Side-chain changes in a minibinder against a Penicillium protein

The target was a protein from Penicillium, designated Str. FM013, possibly a single domain of it: MSTPTRIIRVENNPQKIRESGLLQQYGYEIVTKEGETYLSPNQTDGGRDNQTELLTQMVDLGYNLSISGISGERVDCRYVGNRTVS

The starting design was a minibinder of 93 residues: SPREKRAMRRTIRQLISTLRRMQRDPYSRRLLRRLHRHVKVFADQVVHIADLTKEFRLKAVITQWDIHDVLDRPAADAIARVIRQLEDLLRMA

Predicted complex (target, then binder):
């Protein structure tokens, strides 16, 4: 039995993701619903491991991640930049 | 800040303690509520502590994610796995 994936919300700067090629690489697309930006799997993506790899790459791009929702069902991605400090 | 990191380590230890008790009593409403409270405190700490590494933040988010899975279904193997993840986070902090 596989562990379910989470809802990925992008708080700001979705162009960094679009420019990166990560969406095509991991089988995701940007979806806008009621003014909110999400990353949604296209078809048969790789589940939680695939989603975790995407999120890892988003951290490298400059996003901070946080868990939200009453049941922790969402990951919010907030672009903070990729400063020279690491 | 060092003070904030000390508070976070205390919260992680509280999470571990609660999960170890849940290994013996996985459906205790009191333990489940305590686990939920402490994971919310942990999530807030990770968001607000400025000098955490990206690696720590990522592992912390994945761990919080897994804690919420335990809250929904407190399976023994999931509880044990989350304890190990939290112990790893303590070593990284």
């Amino acid at each position: 039995m596989s562990t379910p994936t989470r809802i990925i919300r992008v708080e700001n700067n979705p162009q960094k993701i679009r420019e990166s090629g990560l969406l095509q690489q991991y089988g995701y697309e940007i979806v806008t619903k009621e003014g909110e930006t999400y990353l949604s799997p296209n078809q048969t993506d790789g589940g939680r491991d695939n989603q975790t790899e995407l999120l890892t790459q988003m951290v490298d791009l400059g996003y901070n991640l946080s868990i939200s929702g009453i049941s922790g069902e969402r990951v919010d991605c907030r672009y903070v930049g990729n400063r020279t400090v690491s | 800040s060092p003070r904030e990191k000390r508070a976070m380590r205390r919260t992680i230890r509280q999470l571990i303690s609660t999960l170890r008790r849940m290994q013996r009593d996985p459906y205790s409403r009191r333990l489940l509520r305590r686990l939920h409270r402490h994971v919310k405190v942990f999530a807030d700490q990770v968001v607000h502590i400025a000098d955490l590494t990206k690696e720590f933040r990522l592992k912390a988010v994945i761990t919080q994610w897994d804690i919420h899975d335990v809250l929904d279904r407190p399976a023994a193997d999931a509880i044990a796995r989350v304890i190990r993840q939290l112990e790893d986070l303590l070593r990284m902090a």

The site on the target combined a helical face (Arg48, Thr52, Leu55, Thr56, Val59 and Asp60) with a strand running through Asn64, Leu65, Ser66 and Ile67. Val75, Arg6 and the loop around Ser71 and Gly72 added to this surface, which the binder met mainly with its third helix. All structures and binding outcomes here were computed, not measured. Each round changed the best binder so far, called the parent.

Round 1 combined H36F and D69P. His36, in the binder's second helix, had only brushed target Ile70, while Asp69, in the third, formed salt bridges with target Arg6 and Arg48. The modelled interface deteriorated sharply, and no reliable binding position emerged. Proline removes the charge and disrupts helical hydrogen bonding, making it the likelier culprit, though the changes were not separated.

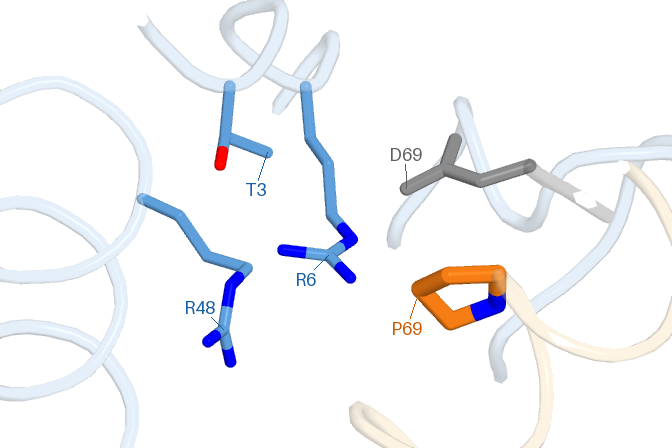
D69P near target Thr3, Arg6 and Arg48, with the old side chain in gray, the new one in orange and target residues in blue. In every panel, a dashed line is a polar contact in that particular model; the discussion ignores those that don't recur across predictions.

Round 2 made R73L, at a binder loop residue with no lasting hold on the target. The variant was predicted to bind worse and could not be placed with confidence. Direct contacts did not explain the loss.

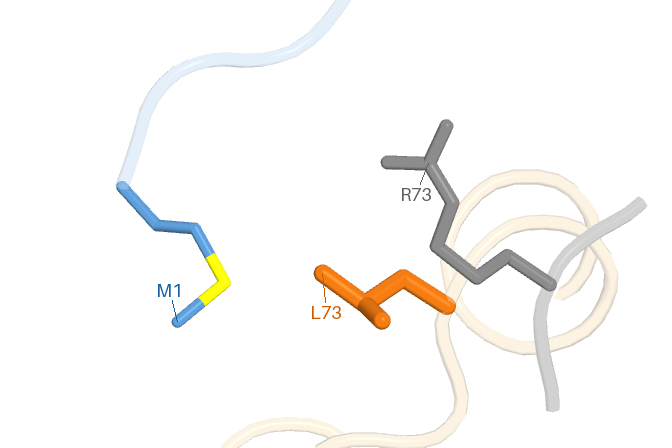
R73L, shown with target Met1.

Round 3 tried L58K in the third helix, where leucine had rested against target Thr56 and Val59. This change was expected to enhance affinity greatly, and the variant became the parent. Lys58 kept both contacts and added a salt bridge to target Asp60, while binder Val47 and Gln64 gained hydrogen bonds to target Asn64 and Ile67, respectively. Lysine probably suited the spot because its hydrocarbon stem could pack like leucine while its charged tip reached the acid.

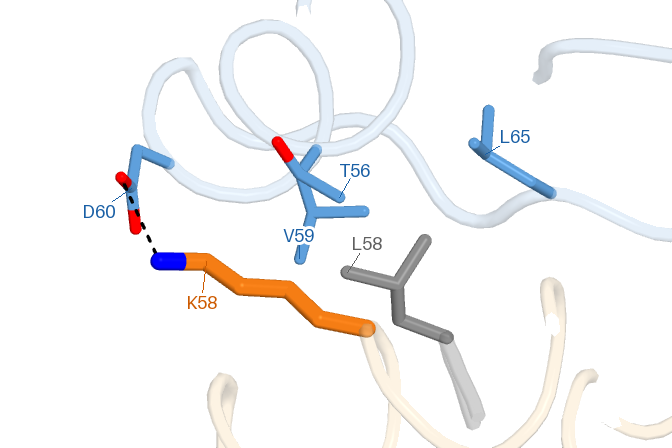
L58K beside target Thr56, Val59, Asp60 and Leu65.

Round 4 paired K54V with I62Q, both in the third helix. Lys54 had lain against target Val59 and Asp60, hydrogen bonding to the latter's backbone, and Ile62 against target Thr56. Predicted binding was worse. Both new side chains only grazed the target, and binder Gln64 lost its hydrogen bond. Valine may have been too short, or glutamine too polar, to replace what was removed.

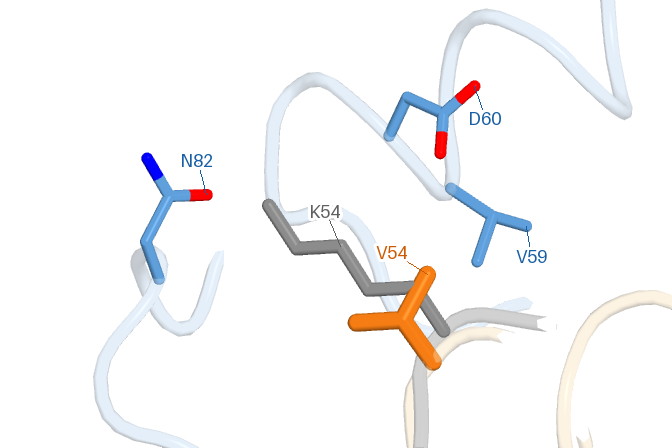
K54V with target Val59, Asp60 and Asn82.

Round 5 introduced W65F and H68Y farther along that helix. Trp65 had spread across target Thr5, Arg6, Arg48, Gln51, Thr52, Leu55 and Ile67, and His68 had touched target Ile67 and Gly72. The modelled interface improved, and both changes were carried forward. The binder shifted, seating Phe65 against target Arg6, Leu55, Ile67 and Val75, and Tyr68 against target Ser71 and Gly72. The hydrogen bonds gained in round 3 disappeared, as did a salt bridge from binder Asp66 to target Arg48. A better fit of the smaller ring among hydrophobic residues may have outweighed those losses, but the tyrosine could equally have contributed.

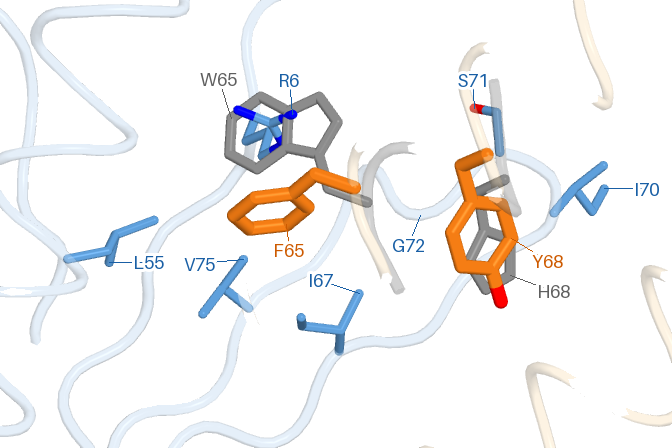
W65F and H68Y among target Arg6, Leu55, Ile67, Ser71, Gly72 and Val75.

Round 6 tested I62M and F65Y. Ile62 had leaned on target Thr56, and Phe65 occupied the patch just described. The pair was expected to reduce affinity substantially. Met62 made only glancing contacts, and Tyr65 exchanged target Val75 for Thr52. A hydroxyl may have been unwelcome in that hydrophobic patch, or flexible methionine may have packed less well.

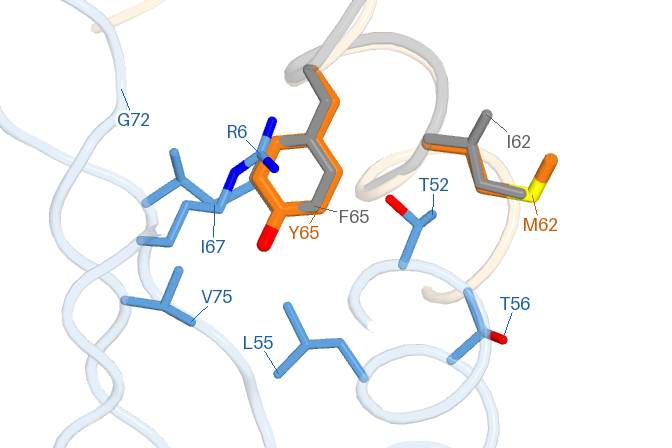
F65Y and I62M with target Arg6, Thr52, Leu55, Thr56, Ile67 and Val75.

Round 7 made K58Y and D69N. Lys58 had packed along the target helix and paired with its Asp60, whereas binder Asp69 had no stable partner in this parent. The design was predicted to bind far worse, and its placement became uncertain. Tyrosine cannot form the lysine's salt bridge, a plausible cause, although the loss of Asp69 might also have mattered.

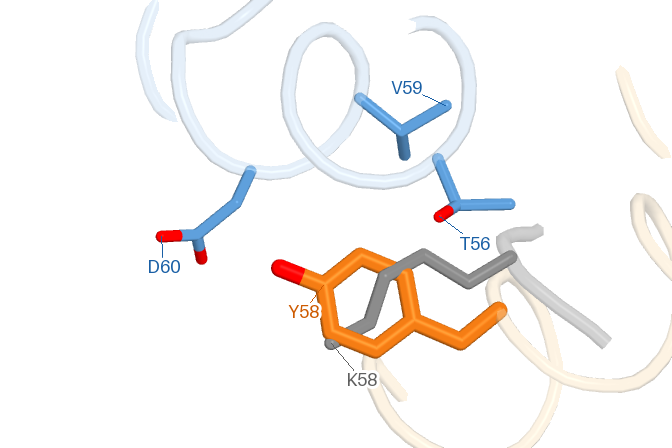
K58Y beside target Thr56, Val59 and Asp60.

Round 8 combined K54Q and F65M. Lys54 had hydrogen bonded to target Asn82 and the Asp60 backbone, and Phe65 had touched target Arg6, Leu55, Ile67 and Val75. The modelled interface deteriorated markedly. Gln54 still bonded to the target backbone, at Val59 and Asp60, but Met65 traded target Val75 for Thr52. Losing the positive charge, the rigid ring or both could account for the result.

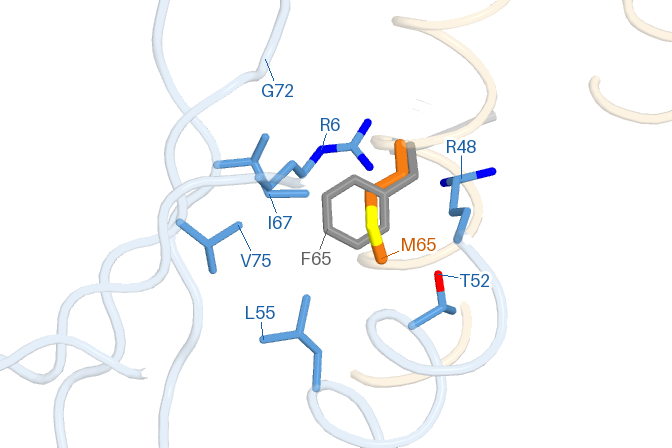
F65M among target Arg6, Thr52, Leu55, Ile67 and Val75.

Round 9 brought V47H and D69Y. Val47, in the second helix, had sat against target Ser66, and Asp69 lacked a regular contact. Predicted binding was much worse. Yet His47 touched target Asn64, Ser66 and Arg78 and made a backbone hydrogen bond to Asn64, while Tyr69 reached target Pro4. These added contacts left the decline unexplained.

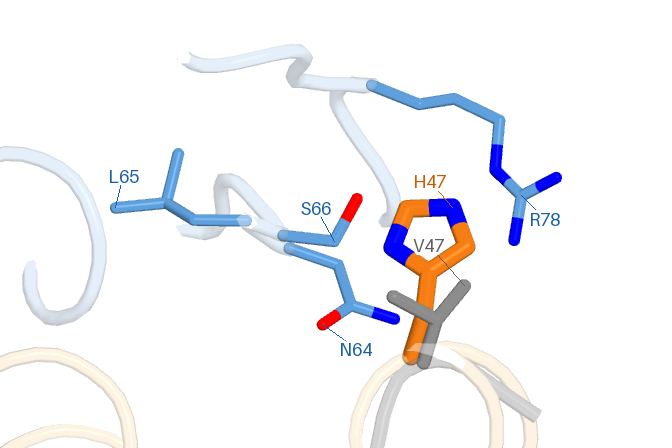
V47H with target Asn64, Leu65, Ser66 and Arg78.

Round 10 tried K58R and D69E, preserving both charges. Lys58 had contacted target Thr56, Val59 and Asp60, while Asp69 was unengaged. A large reduction in affinity was predicted. The binder moved, and Arg58 kept the salt bridge but packed only against target Thr56; Glu69 found no partner. This suggested that side-chain shape mattered as well as charge at one or both positions.

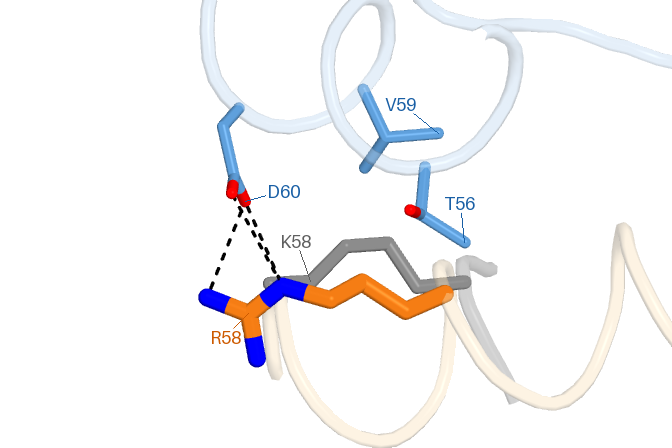
K58R beside target Thr56, Val59 and Asp60.

Round 11 paired I62F with Y68F. Ile62 had met target Thr56, and Tyr68 target Ser71 and Gly72. The modelled interface deteriorated severely. Phe62 spread onto target Thr52 and Leu55, and Phe68 added target Ile67, but binder Lys58 stopped packing against target Asp60. Extra bulk at 62 may have disturbed that neighbouring contact, or the tyrosine hydroxyl may have had an unseen role.

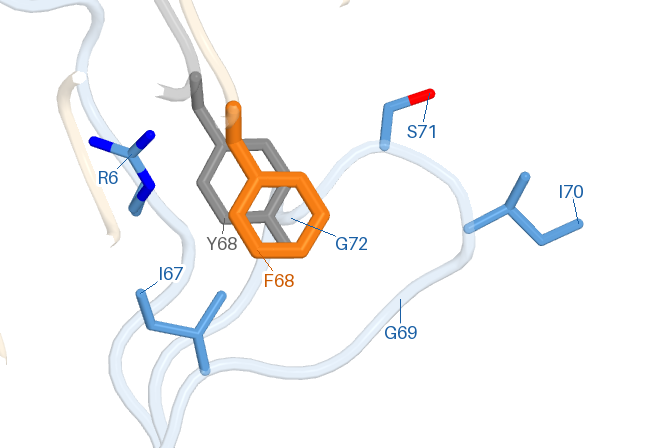
Y68F near target Ile67, Ser71 and Gly72.

Round 12 made K54H and Q64I. Lys54 had bonded to target Asp60 and Asn82, and Gln64 had rested on target Ile67. This variant was predicted to bind far worse. In a shifted pose, His54 touched target Thr56 and hydrogen bonded to Asp60, Ile64 scarcely reached the target, and binder Lys58 lost its packing against target Val59 and Asp60. The changes seemed to have unseated the third helix.

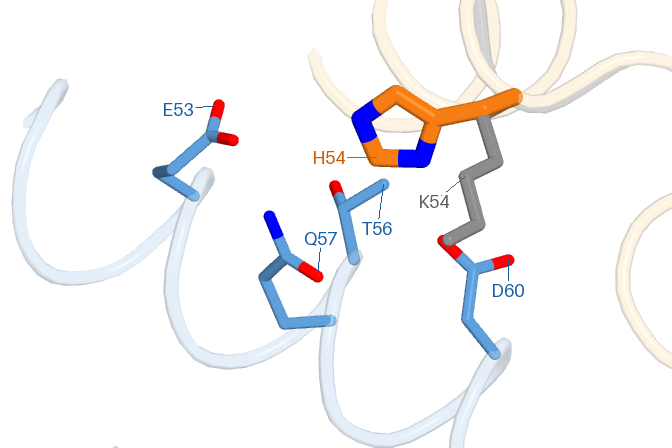
K54H with target Glu53, Thr56, Gln57 and Asp60, the old binder superimposed on the new pose.

Round 13 introduced K58Q and F65Q, replacing the lysine paired with target Asp60 and the ring lying on target Leu55, Ile67 and Val75. Together they were expected to reduce affinity greatly. Gln58 hydrogen bonded to the backbone of target Thr56, and Gln65 to target Thr52. These bonds were apparently poor compensation for the salt bridge and the lost packing against target Leu55 and Val75.

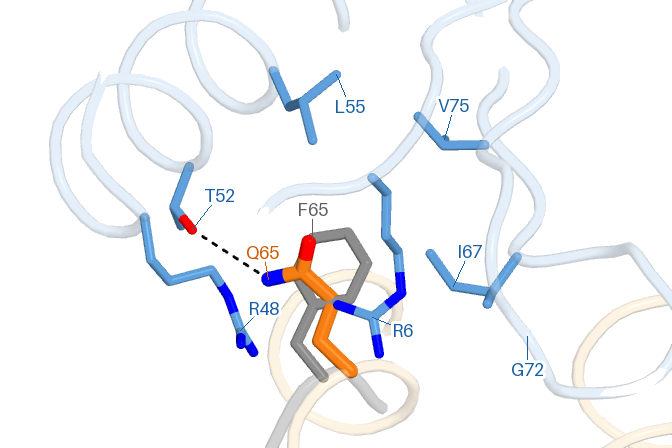
F65Q among target Arg6, Arg48, Thr52, Leu55, Ile67 and Val75.

Round 14 tested V47K and A50S. Val47 had touched target Ser66, and Ala50, in the following binder loop, had skimmed target Thr84 and Val85. The modelled interface deteriorated a great deal. Lys47 still met target Ser66, and Ser50 had no consistent contact. Such small differences offered no clear explanation.

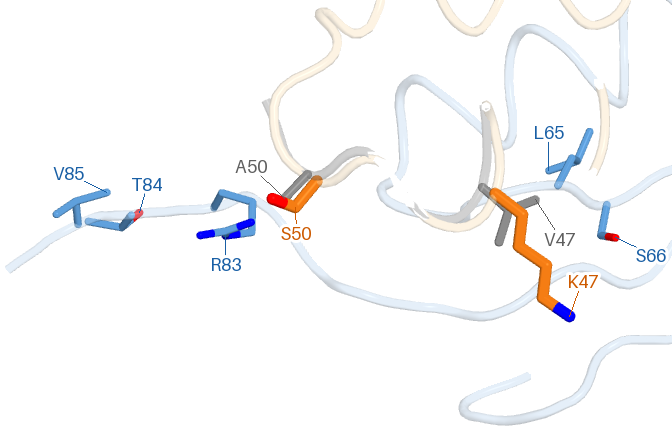
V47K and A50S near target Ser66, Arg83, Thr84 and Val85.

Round 15 made D69S alone, removing an aspartate with no steady partner in the parent. Binding was predicted to be worse. Ser69 brushed target Ile70, the pose shifted, and binder Phe65 came away from target Leu55 and Ile67. The aspartate may have helped orient the binder toward the target's arginines even without a persistent salt bridge.

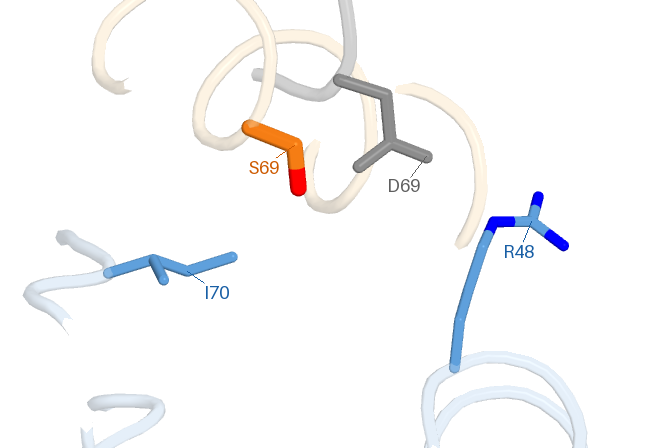
D69S with target Arg48 and Ile70.

Round 16 combined V47P and A50W, where valine had lain on target Ser66 and alanine had lightly touched target Thr84 and Val85. The design was predicted to bind better and became the parent. Pro47 kept the Ser66 contact and gained a backbone hydrogen bond to target Asn64, Trp50 just reached target Arg83, and binder Lys54 added packing against target Val59. Proline may have stiffened the backbone in a useful shape, though tryptophan's share was unknown. The hydrogen bond alone seemed an insufficient explanation, since His47 had made it too.

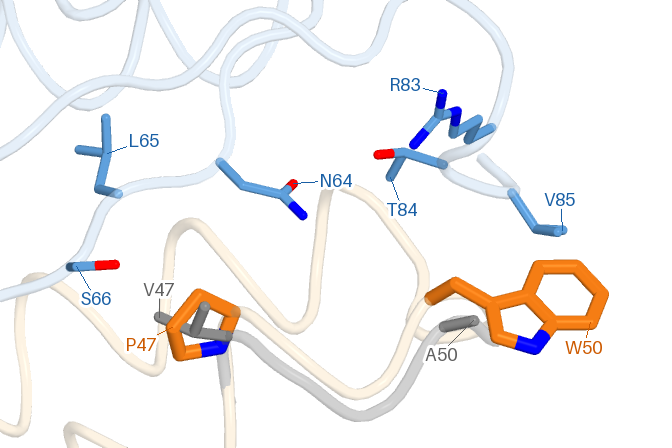
V47P and A50W near target Asn64, Ser66, Arg83, Thr84 and Val85.

Round 17 tried Q14E and K54H. Gln14, in the first helix, had no regular target contact, while Lys54 lay against target Val59 and Asp60 and bonded to the Asp60 backbone. The changes were expected to reduce affinity. Glu14 remained unengaged, and His54 retained only target Val59, making the lost hold on Asp60 the likelier cause here.

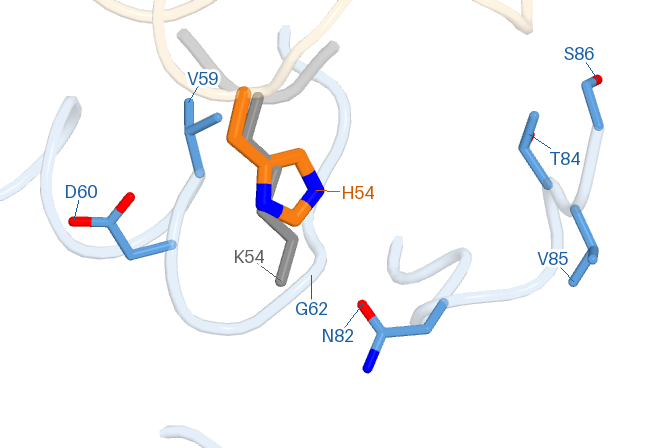
K54H with target Val59, Asp60, Gly62 and Asn82.

Round 18 paired H48K with I62Y. Binder His48, in the second helix, had no settled partner, and Ile62 touched target Thr56. The modelled interface deteriorated. Lys48 stayed free, while Tyr62 contacted target Thr52 as well as Thr56. As with phenylalanine, a ring at 62 may have fitted less well despite touching more, though neither was tested alone.

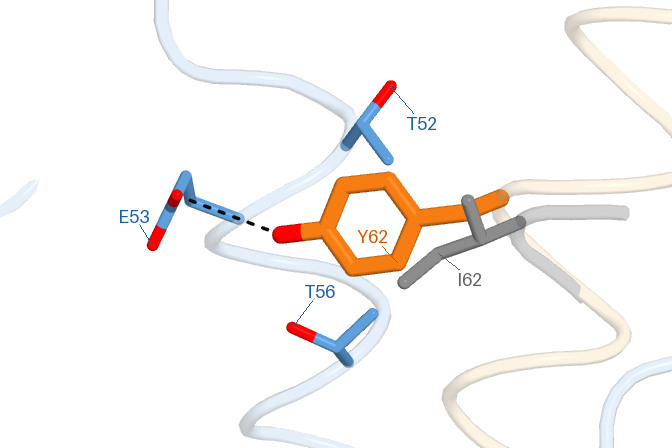
I62Y beside target Thr52, Glu53 and Thr56.

Round 19 made A43S and D44E in the second helix. Ala43 had grazed target Ile67, and Asp44 had no persistent contact. Predicted binding was essentially unchanged, and the parent was retained. The new residues behaved like the old, probably being too peripheral to matter, and binder Glu55 came near the like-charged target Asp60 without evident cost.

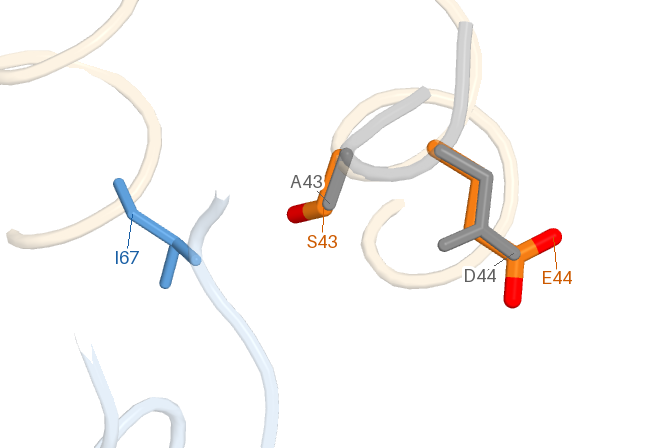
A43S and D44E with target Ile67.

The best design came from round 16 and carried V47P, A50W, L58K, W65F and H68Y: SPREKRAMRRTIRQLISTLRRMQRDPYSRRLLRRLHRHVKVFADQVPHIWDLTKEFRKKAVITQFDIYDVLDRPAADAIARVIRQLEDLLRMA

It was predicted to bind far better than the starting design, with a confidently modelled interface.

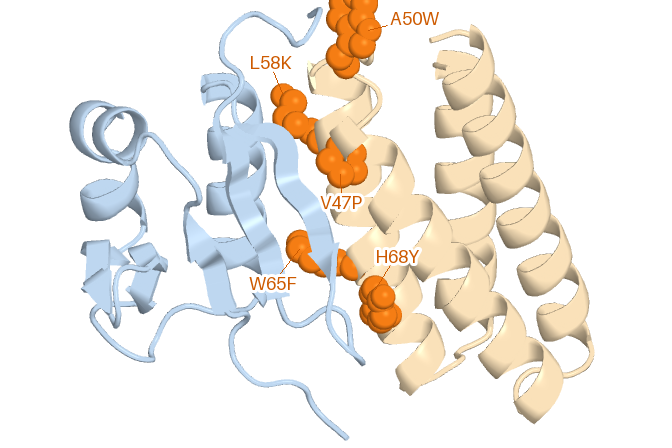
The whole final complex, with the target in pale blue, the binder in pale orange and side chains that differ from the start as orange spheres.

Overall, the predictions favored a binder helix with a hydrophobic middle and complementary charges on either side. On one side, Lys58, the only gain traced to a single change, packed across target Thr56 and Val59 and paired with Asp60, whose backbone was held by binder Lys54. In the middle, binder Val61, Ile62 and Gln64 met target Leu65, Thr56 and Ile67, respectively, and Phe65 lay against target Arg6, Leu55, Ile67 and Val75. On the other side, Tyr68 covered target Ser71 and Gly72, and Asp69 formed a salt bridge with target Arg48 in the final model. From the second helix, Pro47 engaged the target strand and His36 bonded to the backbone of target Ile70.

The predictions disfavored replacing either lysine or Asp69, even when the charges at 58 and 69 were preserved. They also went against polar or flexible substitutes for Phe65 and longer or aromatic ones for Ile62. Most of those warnings came from paired changes, so individual blame remained uncertain, but the modelled interface appeared to reward well-fitted side chains more than additional contacts.